Engineer: How does an antibody grip a surface where charged arginines sit among small hydrophobic side chains and exposed loop backbone? That is the problem on this DUF2188 domain-containing protein from Pseudomonadaceae.

The target is: MAELTVRVRCASGGLYVATIPGTKHRATSTQDSRAAARAVARKLYEGAESITATLFSHDGTDVELWHCQVEVE

The starting Fv is: VH: QITLKESGPTLVKPTQTLTLTCTFSGFSLDDLHLGVSWIRQPPGKALEWLASIDWKDNKYYNPSLKSRLTVTKDTSKNQVVLTMTNMDPVDTATYYCARADLDLIDYWGQGTLVTVSS VL: DIQMTQSPSSLSTSVGDRVTITCRASQDVKKGLAWYQQKPGKAPKLLIYDSNILLSGVASRFSGSGSGTDFTFTISSLQPEDVATYFCQQYRNYPRTFGQGTKLEIK

In silico complex, binder last:
Amino acid sequence: MAELTVRVRCASGGLYVATIPGTKHRATSTQDSRAAARAVARKLYEGAESITATLFSHDGTDVELWHCQVEVE
Amino acid sequence: QITLKESGPTLVKPTQTLTLTCTFSGFSLDDLHLGVSWIRQPPGKALEWLASIDWKDNKYYNPSLKSRLTVTKDTSKNQVVLTMTNMDPVDTATYYCARADLDLIDYWGQGTLVTVSS
Amino acid sequence: DIQMTQSPSSLSTSVGDRVTITCRASQDVKKGLAWYQQKPGKAPKLLIYDSNILLSGVASRFSGSGSGTDFTFTISSLQPEDVATYFCQQYRNYPRTFGQGTKLEIK
């Protein structure tokens, strides 16, 4: 089980951008923040069997924090 | 791999204009919500933010230095250029460029020491 | 402008000790605060972002807490390789501003 934190911002027009700080990995989604978070987590863990993304924090800014639990067995 | 590297003169005389180039790889300023920032650090002193430029070509300047600073980018070359006019010995510092991703600075260049002296 | 006041300016302590460094913002920065480690002659290295999130690959003895104006950085058990200067930085507002730094040494 691997865990990571993902930062997600909704750009204008409904495009969600997800990033993992300290890495080059970025992903976008037109669906929602969870889809973007799952997409970027899969880029870091390409062999993932499952990825669970939970909204961890938002503080009234336009950046959300998502906690991802990744099963890579 | 993400890298940034500062280049330019290491010795500048008072009143001259400093031009520094940040050359980076592993990302592009075409990517949404990325930016590059310039930060300096006088020897043994605190870091001071100078300027930033983002993917939409928005430019942000430290108000105390704004009249002396210009930041530009060439996205096709992966370069950001800082120009600082009327250099003075108090401007002696290590100058860094750094990547900002969703406002967070996560990668720094190695820095270049610029000495301002007669 | 948001002033970042860091305390203490320097600290000398023993291997294995708990280290606490504080950073106070003059205005509410919510959780838009990061902690950097800088060793002599090197660029700063990101350790903690958004107040309390540890960057992947950073040792678990490092932690952060706080929101708004009062922030704390902690090393639970100081190691020899932790000798460095530590800076906080707010990125909620422009201009971006840094704490003045805390120089950490071992007795």
């Amino acid at each position: 089980m691997a865990e990571l934190t993902v930062r997600v911002r909704c750009a204008s027009g409904g495009l969600y951008v997800a990033t993992i700080p300290g890495t080059k990995h970025r992903a976008t989604s037109t669906q929602d923040s969870r889809a973007a978070a799952r997409a970027v987590a899969r880029k870091l863990y390409e062999g993932a069997e499952s990825i669970t993304a939970t909204l961890f924090s938002h503080d009234g800014t336009d950046v959300e924090l998502w906690h991802c639990q990744v099963e890579v067995e | 791999q993400i890298t940034l590297k500062e280049s330019g003169p290491t010795l500048v005389k008072p009143t001259q204009t400093l031009t520094l180039t940040c050359t980076f790889s592993g990302f592009s300023l075409d990517d949404l919500h990325l930016g590059v920032s310039w930060i300096r650090q006088p020897p043994g002193k605190a870091l001071e933010w100078l300027a930033s430029i983002d993917w939409k070509d928005n430019k942000y300047y430290n108000p105390s230095l704004k009249s002396r600073l210009t930041v530009t980018k060439d996205t096709s070359k992966n370069q950001v250029v800082l120009t600082m006019t009327n250099m003075d010995p108090v401007d002696t510092a290590t100058y860094y460029c750094a990547r900002a991703d969703l406002d967070l600075i996560d990668y720094w260049g190695q820095g270049t020491l610029v000495t301002v002296s007669s | 402008d948001i002033q970042m006041t860091q305390s203490p300016s320097s600290l000398s302590t023993s291997v294995g000790d708990r280290v606490t460094i504080t950073c106070r913002a003059s205005q509410d920065v919510k959780k838009g605060l990061a902690w950097y480690q800088q060793k002599p002659g090197k660029a700063p290295k990101l350790l903690i972002y958004d107040s309390n999130i540890l960057l992947s690959g950073v040792a678990s003895r490092f932690s952060g807490s706080g929101s708004g104006t009062d922030f704390t950085f902690t090393i639970s058990s100081l190691q020899p390789e932790d000798v460095a200067t530590y800076f906080c930085q707010q990125y909620r507002n422009y201009p971006r501003t840094f704490g003045q730094g805390t120089k950490l040494e071992i007795k």

Analyst: Numbering runs sequentially along each chain, without an antibody numbering scheme. All structures and binding effects here are computed, and only experiments could confirm them.

Engineer: I'm tempted to drop heavy-chain L102M. Would that mean missing a better binder?

Analyst: Yes, keep it; it is predicted to bind better. Either residue at this CDR-H3 position makes a backbone hydrogen bond to target R7 and lies along the R7 to R9 strand. Methionine trades target T19 for V17 and V63, so its longer, flexible side chain may fit this hydrophobic patch better. This becomes the parent.

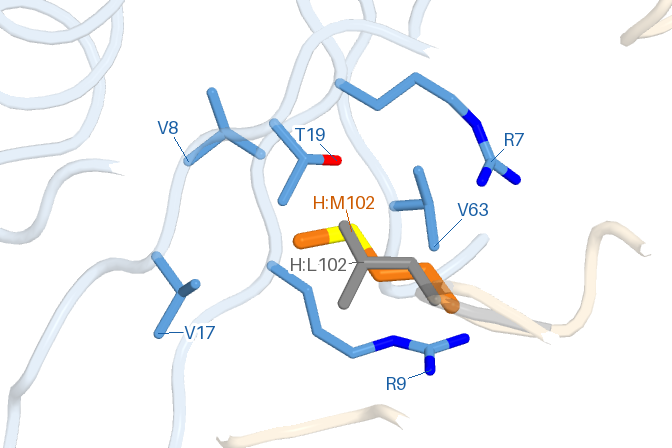
Heavy-chain L102M, with the old side chain gray, the new one orange, and target R7, V8, R9, V17, T19 and V63 blue. These views use one predicted model apiece and draw its polar contacts as dashes; the text follows the consensus of the predictions, so the two can differ.

Engineer: Would heavy-chain H33M/D103Y be a gain or a loss?

Analyst: A predicted loss, so the parent stays. In CDR-H1, M33 touches target R9, A11 and V17, as histidine does. In CDR-H3, Y103 replaces a salt bridge to target R9 with hydrogen bonds to R9 and D62 and contact with V63. Losing the charge pair may be the cost, though neither swap is isolated.

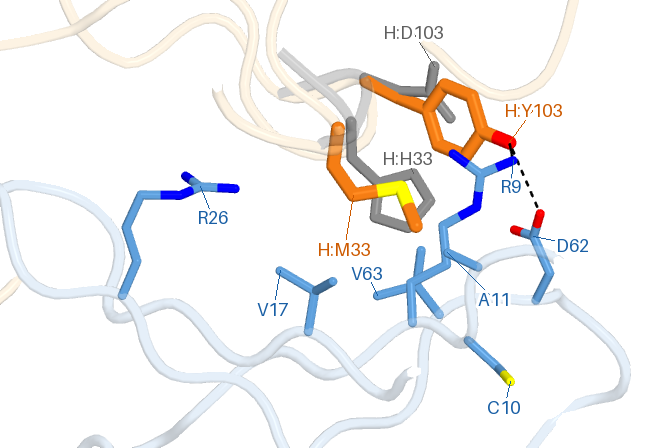
Heavy-chain H33M/D103Y beside target R9, A11, V17, D62 and V63.

Engineer: Classify heavy-chain D101Q as affinity-enhancing, affinity-reducing or neutral.

Analyst: Strongly affinity-reducing, by prediction. This CDR-H3 residue keeps its backbone bond to target R7, but loses its hydrogen bond to T19, and its salt bridge with R26 becomes an ordinary hydrogen bond. A short carboxylate seems to suit that hydroxyl and positive charge better than a longer amide. D101 stays.

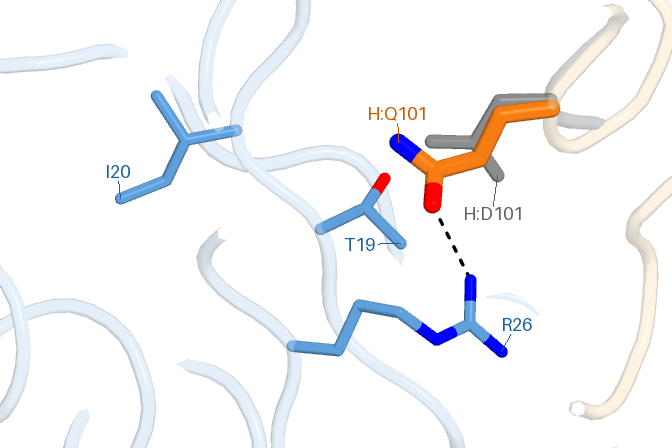
Heavy-chain D101Q with target T19, I20 and R26.

Engineer: Where does heavy-chain H33Y/L104V land relative to the parent?

Analyst: On par in the predictions, and it isn't carried forward. Y33 adds hydrogen bonds to the backbone of target C10 and A11, while the shorter V104 in CDR-H3 only grazes target R7 and P21, where leucine rests. A gain and a loss may cancel.

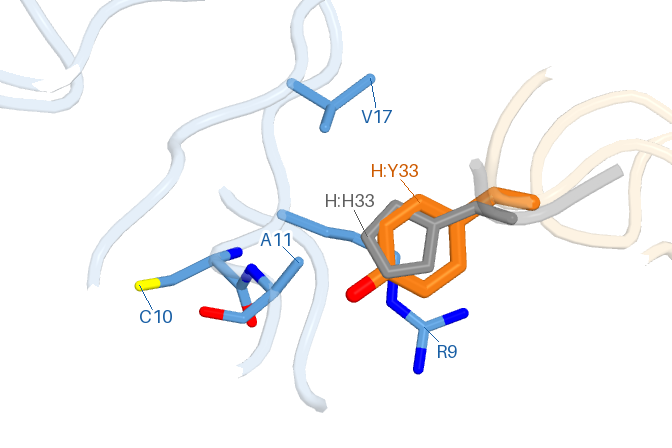
Heavy-chain H33Y against target R9, C10, A11 and V17.

Engineer: Is the antibody a worse binder after heavy-chain L32E/H33A?

Analyst: Yes, it is predicted to bind far worse. E32 gains a salt bridge to target R26 but gives up leucine's contact with L15 and V17. A33 leaves target A11 and V17 and scarcely reaches R9. The new charge pair apparently cannot replace CDR-H1's nonpolar contact, and the parent stands.

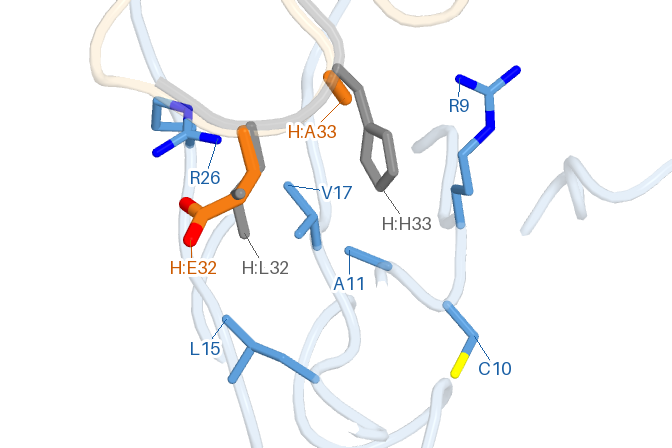
Heavy-chain L32E/H33A near target R9, A11, L15, V17 and R26.

Engineer: Would heavy-chain D103E with light-chain G32R improve our hit?

Analyst: Yes, a predicted improvement, and the new parent. E103 preserves the salt bridge to target R9. In CDR-L1, where glycine has no lasting contact, R32 pairs with target D59 and hydrogen-bonds to T61 and the V63 backbone. That added reach may outweigh sitting near positively charged target R7, but the credit belongs to the swaps jointly.

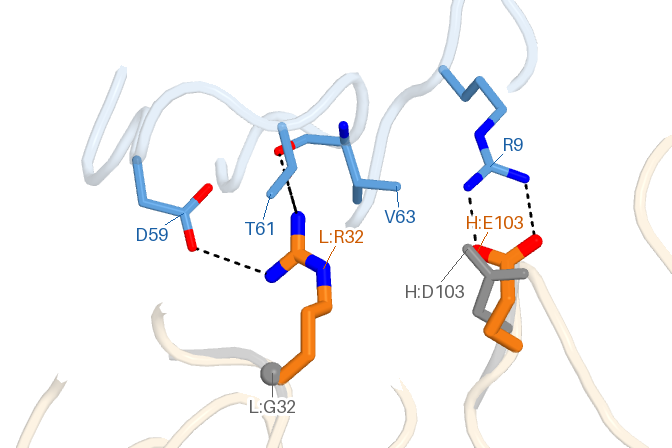
Light-chain G32R and heavy-chain D103E with target R9, D59, T61 and V63.

Engineer: If I drop light-chain K30D/D50K, am I missing a better binder?

Analyst: No, it is expected to bind about the same, so the parent stays. In CDR-L1, D30 lets go of target T61. In CDR-L2, K50 loses the salt bridge to target R7 but finds the H58 backbone and D59, while still touching L65. The new partners may compensate for the old.

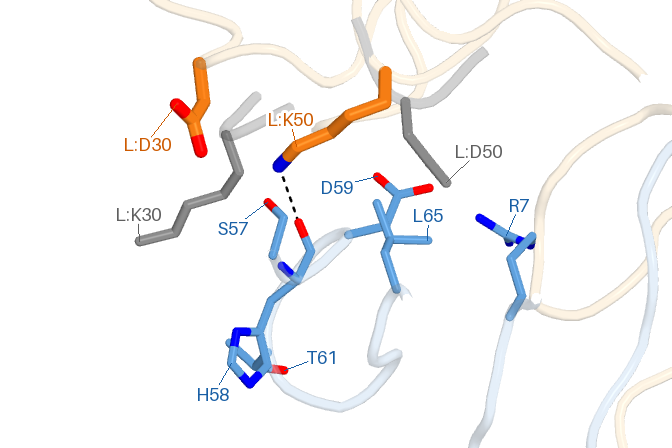
Light-chain K30D/D50K among target R7, H58, D59, T61 and L65.

Engineer: Is heavy-chain H33F with light-chain R92N a gain or a loss?

Analyst: A computed gain, and both swaps enter the parent. F33 covers the same target R9, A11 and V17 as histidine. In CDR-L3, R92 has no stable contact and N92 just brushes target T61. The contacts explain little: a more hydrophobic ring could help, as could less positive charge facing an arginine-rich site.

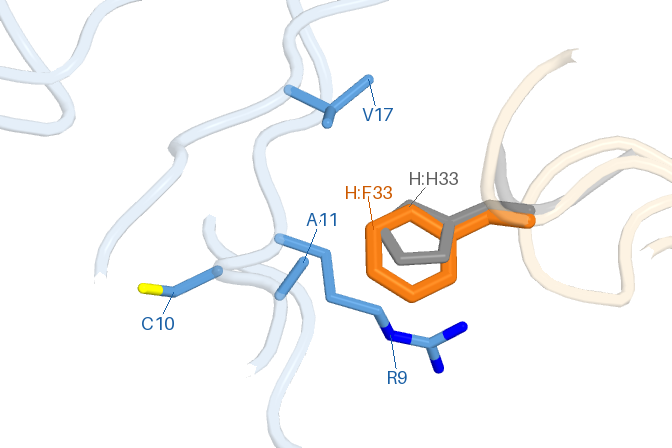
Heavy-chain H33F beside target R9, C10, A11 and V17.

Engineer: How would you classify light-chain R32K for affinity?

Analyst: Neutral, as modelled. In this parent, R32 no longer shows its salt bridge to target D59; it leans on T61, close to R7 and R9. Lysine also touches target T61 and stays near R7, so either long, basic side chain seems to serve. The parent keeps arginine.

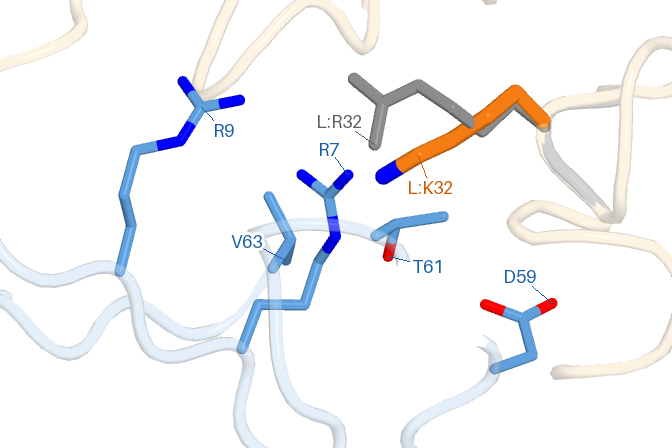
Light-chain R32K with target R7, R9, D59, T61 and V63.

Engineer: Where does heavy-chain R99Q land against the parent?

Analyst: Far below it in predicted binding. R99, in CDR-H3, hydrogen-bonds to the backbone of target T23, while glutamine makes no sustained contact. Heavy-chain Y107 also loses its packing against target G22. Arginine's reach may matter, but the T23 bond can't be the whole explanation, since the L102M variant improves while losing it. R99 stays.

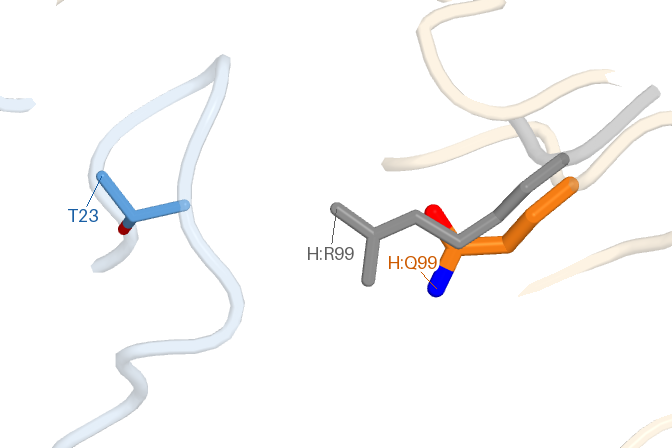
Heavy-chain R99Q and target T23.

Engineer: Does heavy-chain L32E/F33V make a worse binder than the parent?

Analyst: Yes, far worse by prediction, so neither swap is kept. E32 holds the backbone bond to target R26 but loses V17, and the smaller V33 loses target A11. Heavy-chain M102 also comes away from target V17. Thinner hydrophobic cover is again a plausible cause, although L32E is not separated from a smaller residue at 33.

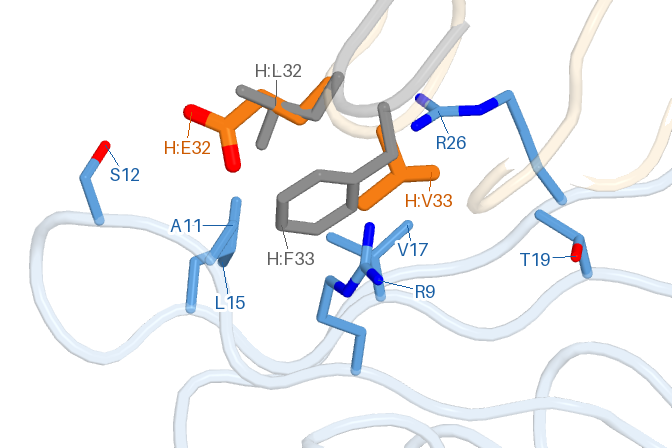
Heavy-chain L32E/F33V near target R9, A11, L15, V17 and R26.

Engineer: Would replacing the parent with heavy-chain R99S/D101N improve our hit?

Analyst: No, a large predicted setback. The parent's R99 bonds to the target T23 backbone, and its D101 to target R7 and T19. The variant cannot be placed reliably on the target, so its contacts are unknown. The result agrees with the glutamine swaps at each position, and the parent is unchanged.

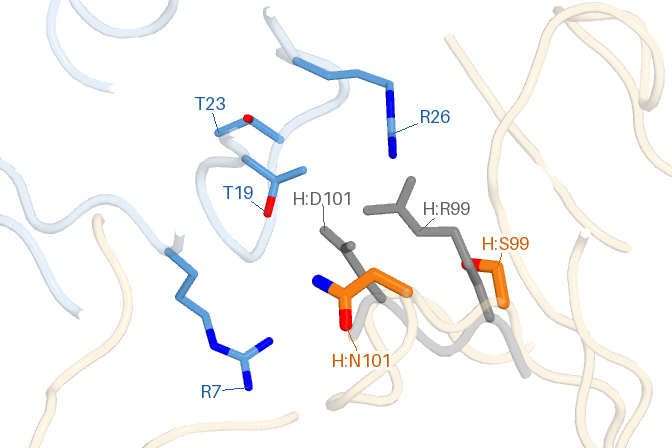
Heavy-chain R99S/D101N laid onto the parent's pose, with target R7, T19, T23 and R26.

Engineer: Would leaving out heavy-chain R99N cost us a better binder?

Analyst: No, drop it; predicted binding declines sharply. Arginine reaches the target T23 backbone, but there is no trustworthy pose to show what asparagine does. With both amides faring badly, I infer that this position needs arginine's length, its charge or both.

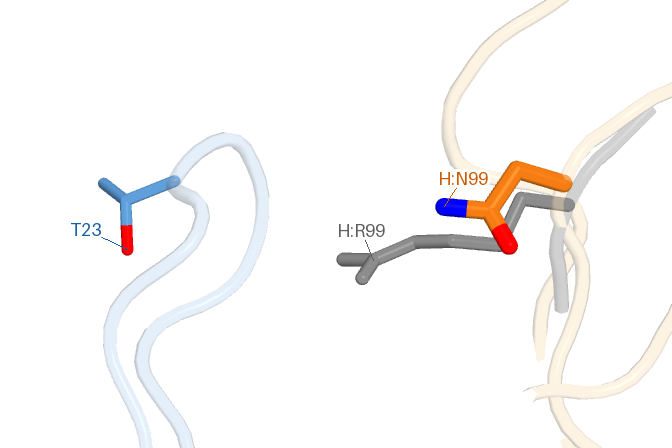
Heavy-chain R99N laid onto the parent's pose, beside target T23.

Engineer: Would light-chain K31R be a gain or a loss?

Analyst: Neither one, in the predictions. Both CDR-L1 side chains lie against target D59. The variant adds a backbone hydrogen bond there, while light-chain K30 loses touch with that same residue. This looks like an even exchange with the charge conserved, and K31 stays.

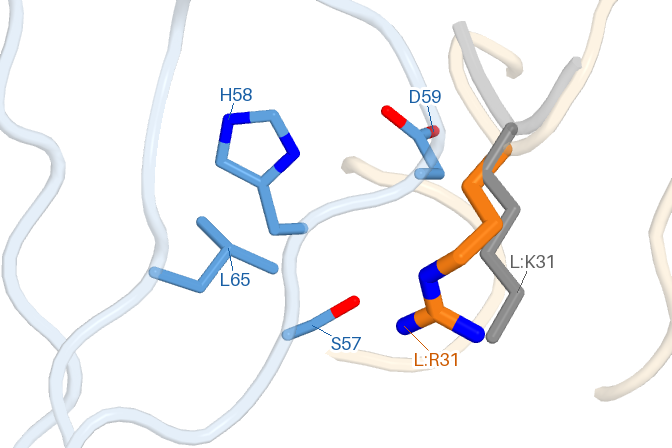
Light-chain K31R with target S57, H58, D59 and L65.

Engineer: Is heavy-chain M102L with light-chain R32K affinity-enhancing, affinity-reducing or neutral?

Analyst: Strongly affinity-reducing, as computed, so the parent holds. L102 keeps the backbone bond to target R7 but loses V8 and V17, while K32 still touches target T61. Since R32K alone is neutral in this parent, losing methionine is the likelier cause. That matches the earlier gain from L102M, though the swaps could also interact.

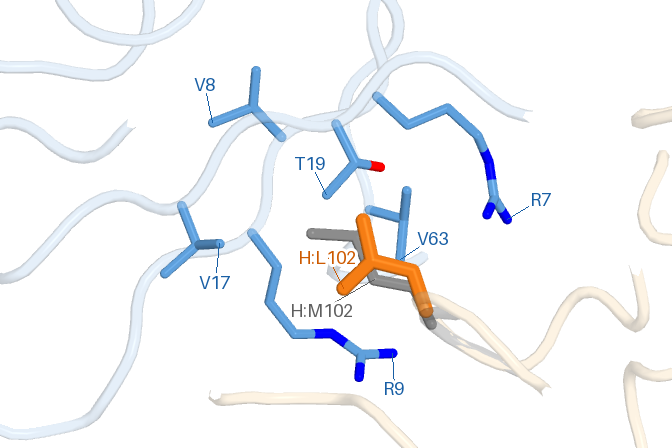
Heavy-chain M102L against target R7, V8, R9, V17, T19 and V63.

Engineer: Which design comes out best overall?

Analyst: The one carrying heavy-chain H33F/L102M/D103E and light-chain G32R/R92N. It is predicted to bind far better than the start, and its interface is modelled with confidence.

Its sequence is: VH: QITLKESGPTLVKPTQTLTLTCTFSGFSLDDLFLGVSWIRQPPGKALEWLASIDWKDNKYYNPSLKSRLTVTKDTSKNQVVLTMTNMDPVDTATYYCARADMELIDYWGQGTLVTVSS VL: DIQMTQSPSSLSTSVGDRVTITCRASQDVKKRLAWYQQKPGKAPKLLIYDSNILLSGVASRFSGSGSGTDFTFTISSLQPEDVATYFCQQYNNYPRTFGQGTKLEIK

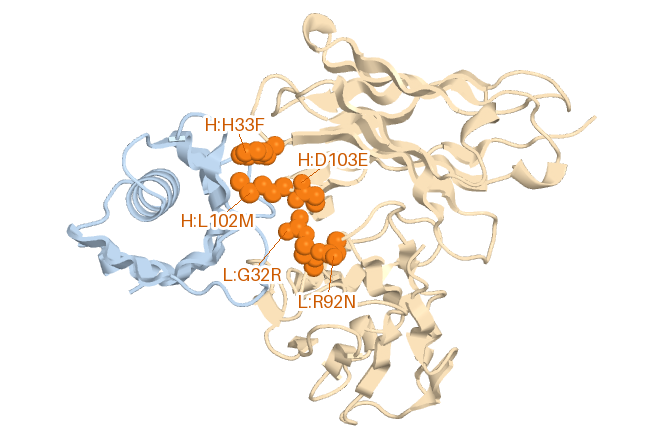
The whole final complex, with the target pale blue, the binder pale orange and side chains that differ from the start as orange spheres.

Engineer: So what does this target want from a binder?

Analyst: The predictions favor an interface built around heavy-chain CDR-H3. Single swaps support R99 reaching toward the target's T23 loop, a short acid at 101 beside target T19 and R26, and flexible, hydrophobic M102 against target V8, V17 and V63.

Paired swaps give less certain support to heavy-chain L32 and aromatic F33 over target V17, an acid at heavy-chain 103 facing target R9, a long basic residue at light-chain 32 near target T61, and neutral light-chain N92. The light chain appears more forgiving, accepting exchanges of lysine and arginine at 31 and 32 and the paired charge reversal at 30 and 50.

For predicted binding, avoid shorter neutral residues at heavy-chain 99, amides at 101, a return to leucine at 102, and an acid at heavy-chain 32 combined with a small residue at 33. Even on this arginine-rich surface, an extra salt bridge seems a poor trade for hydrophobic contact.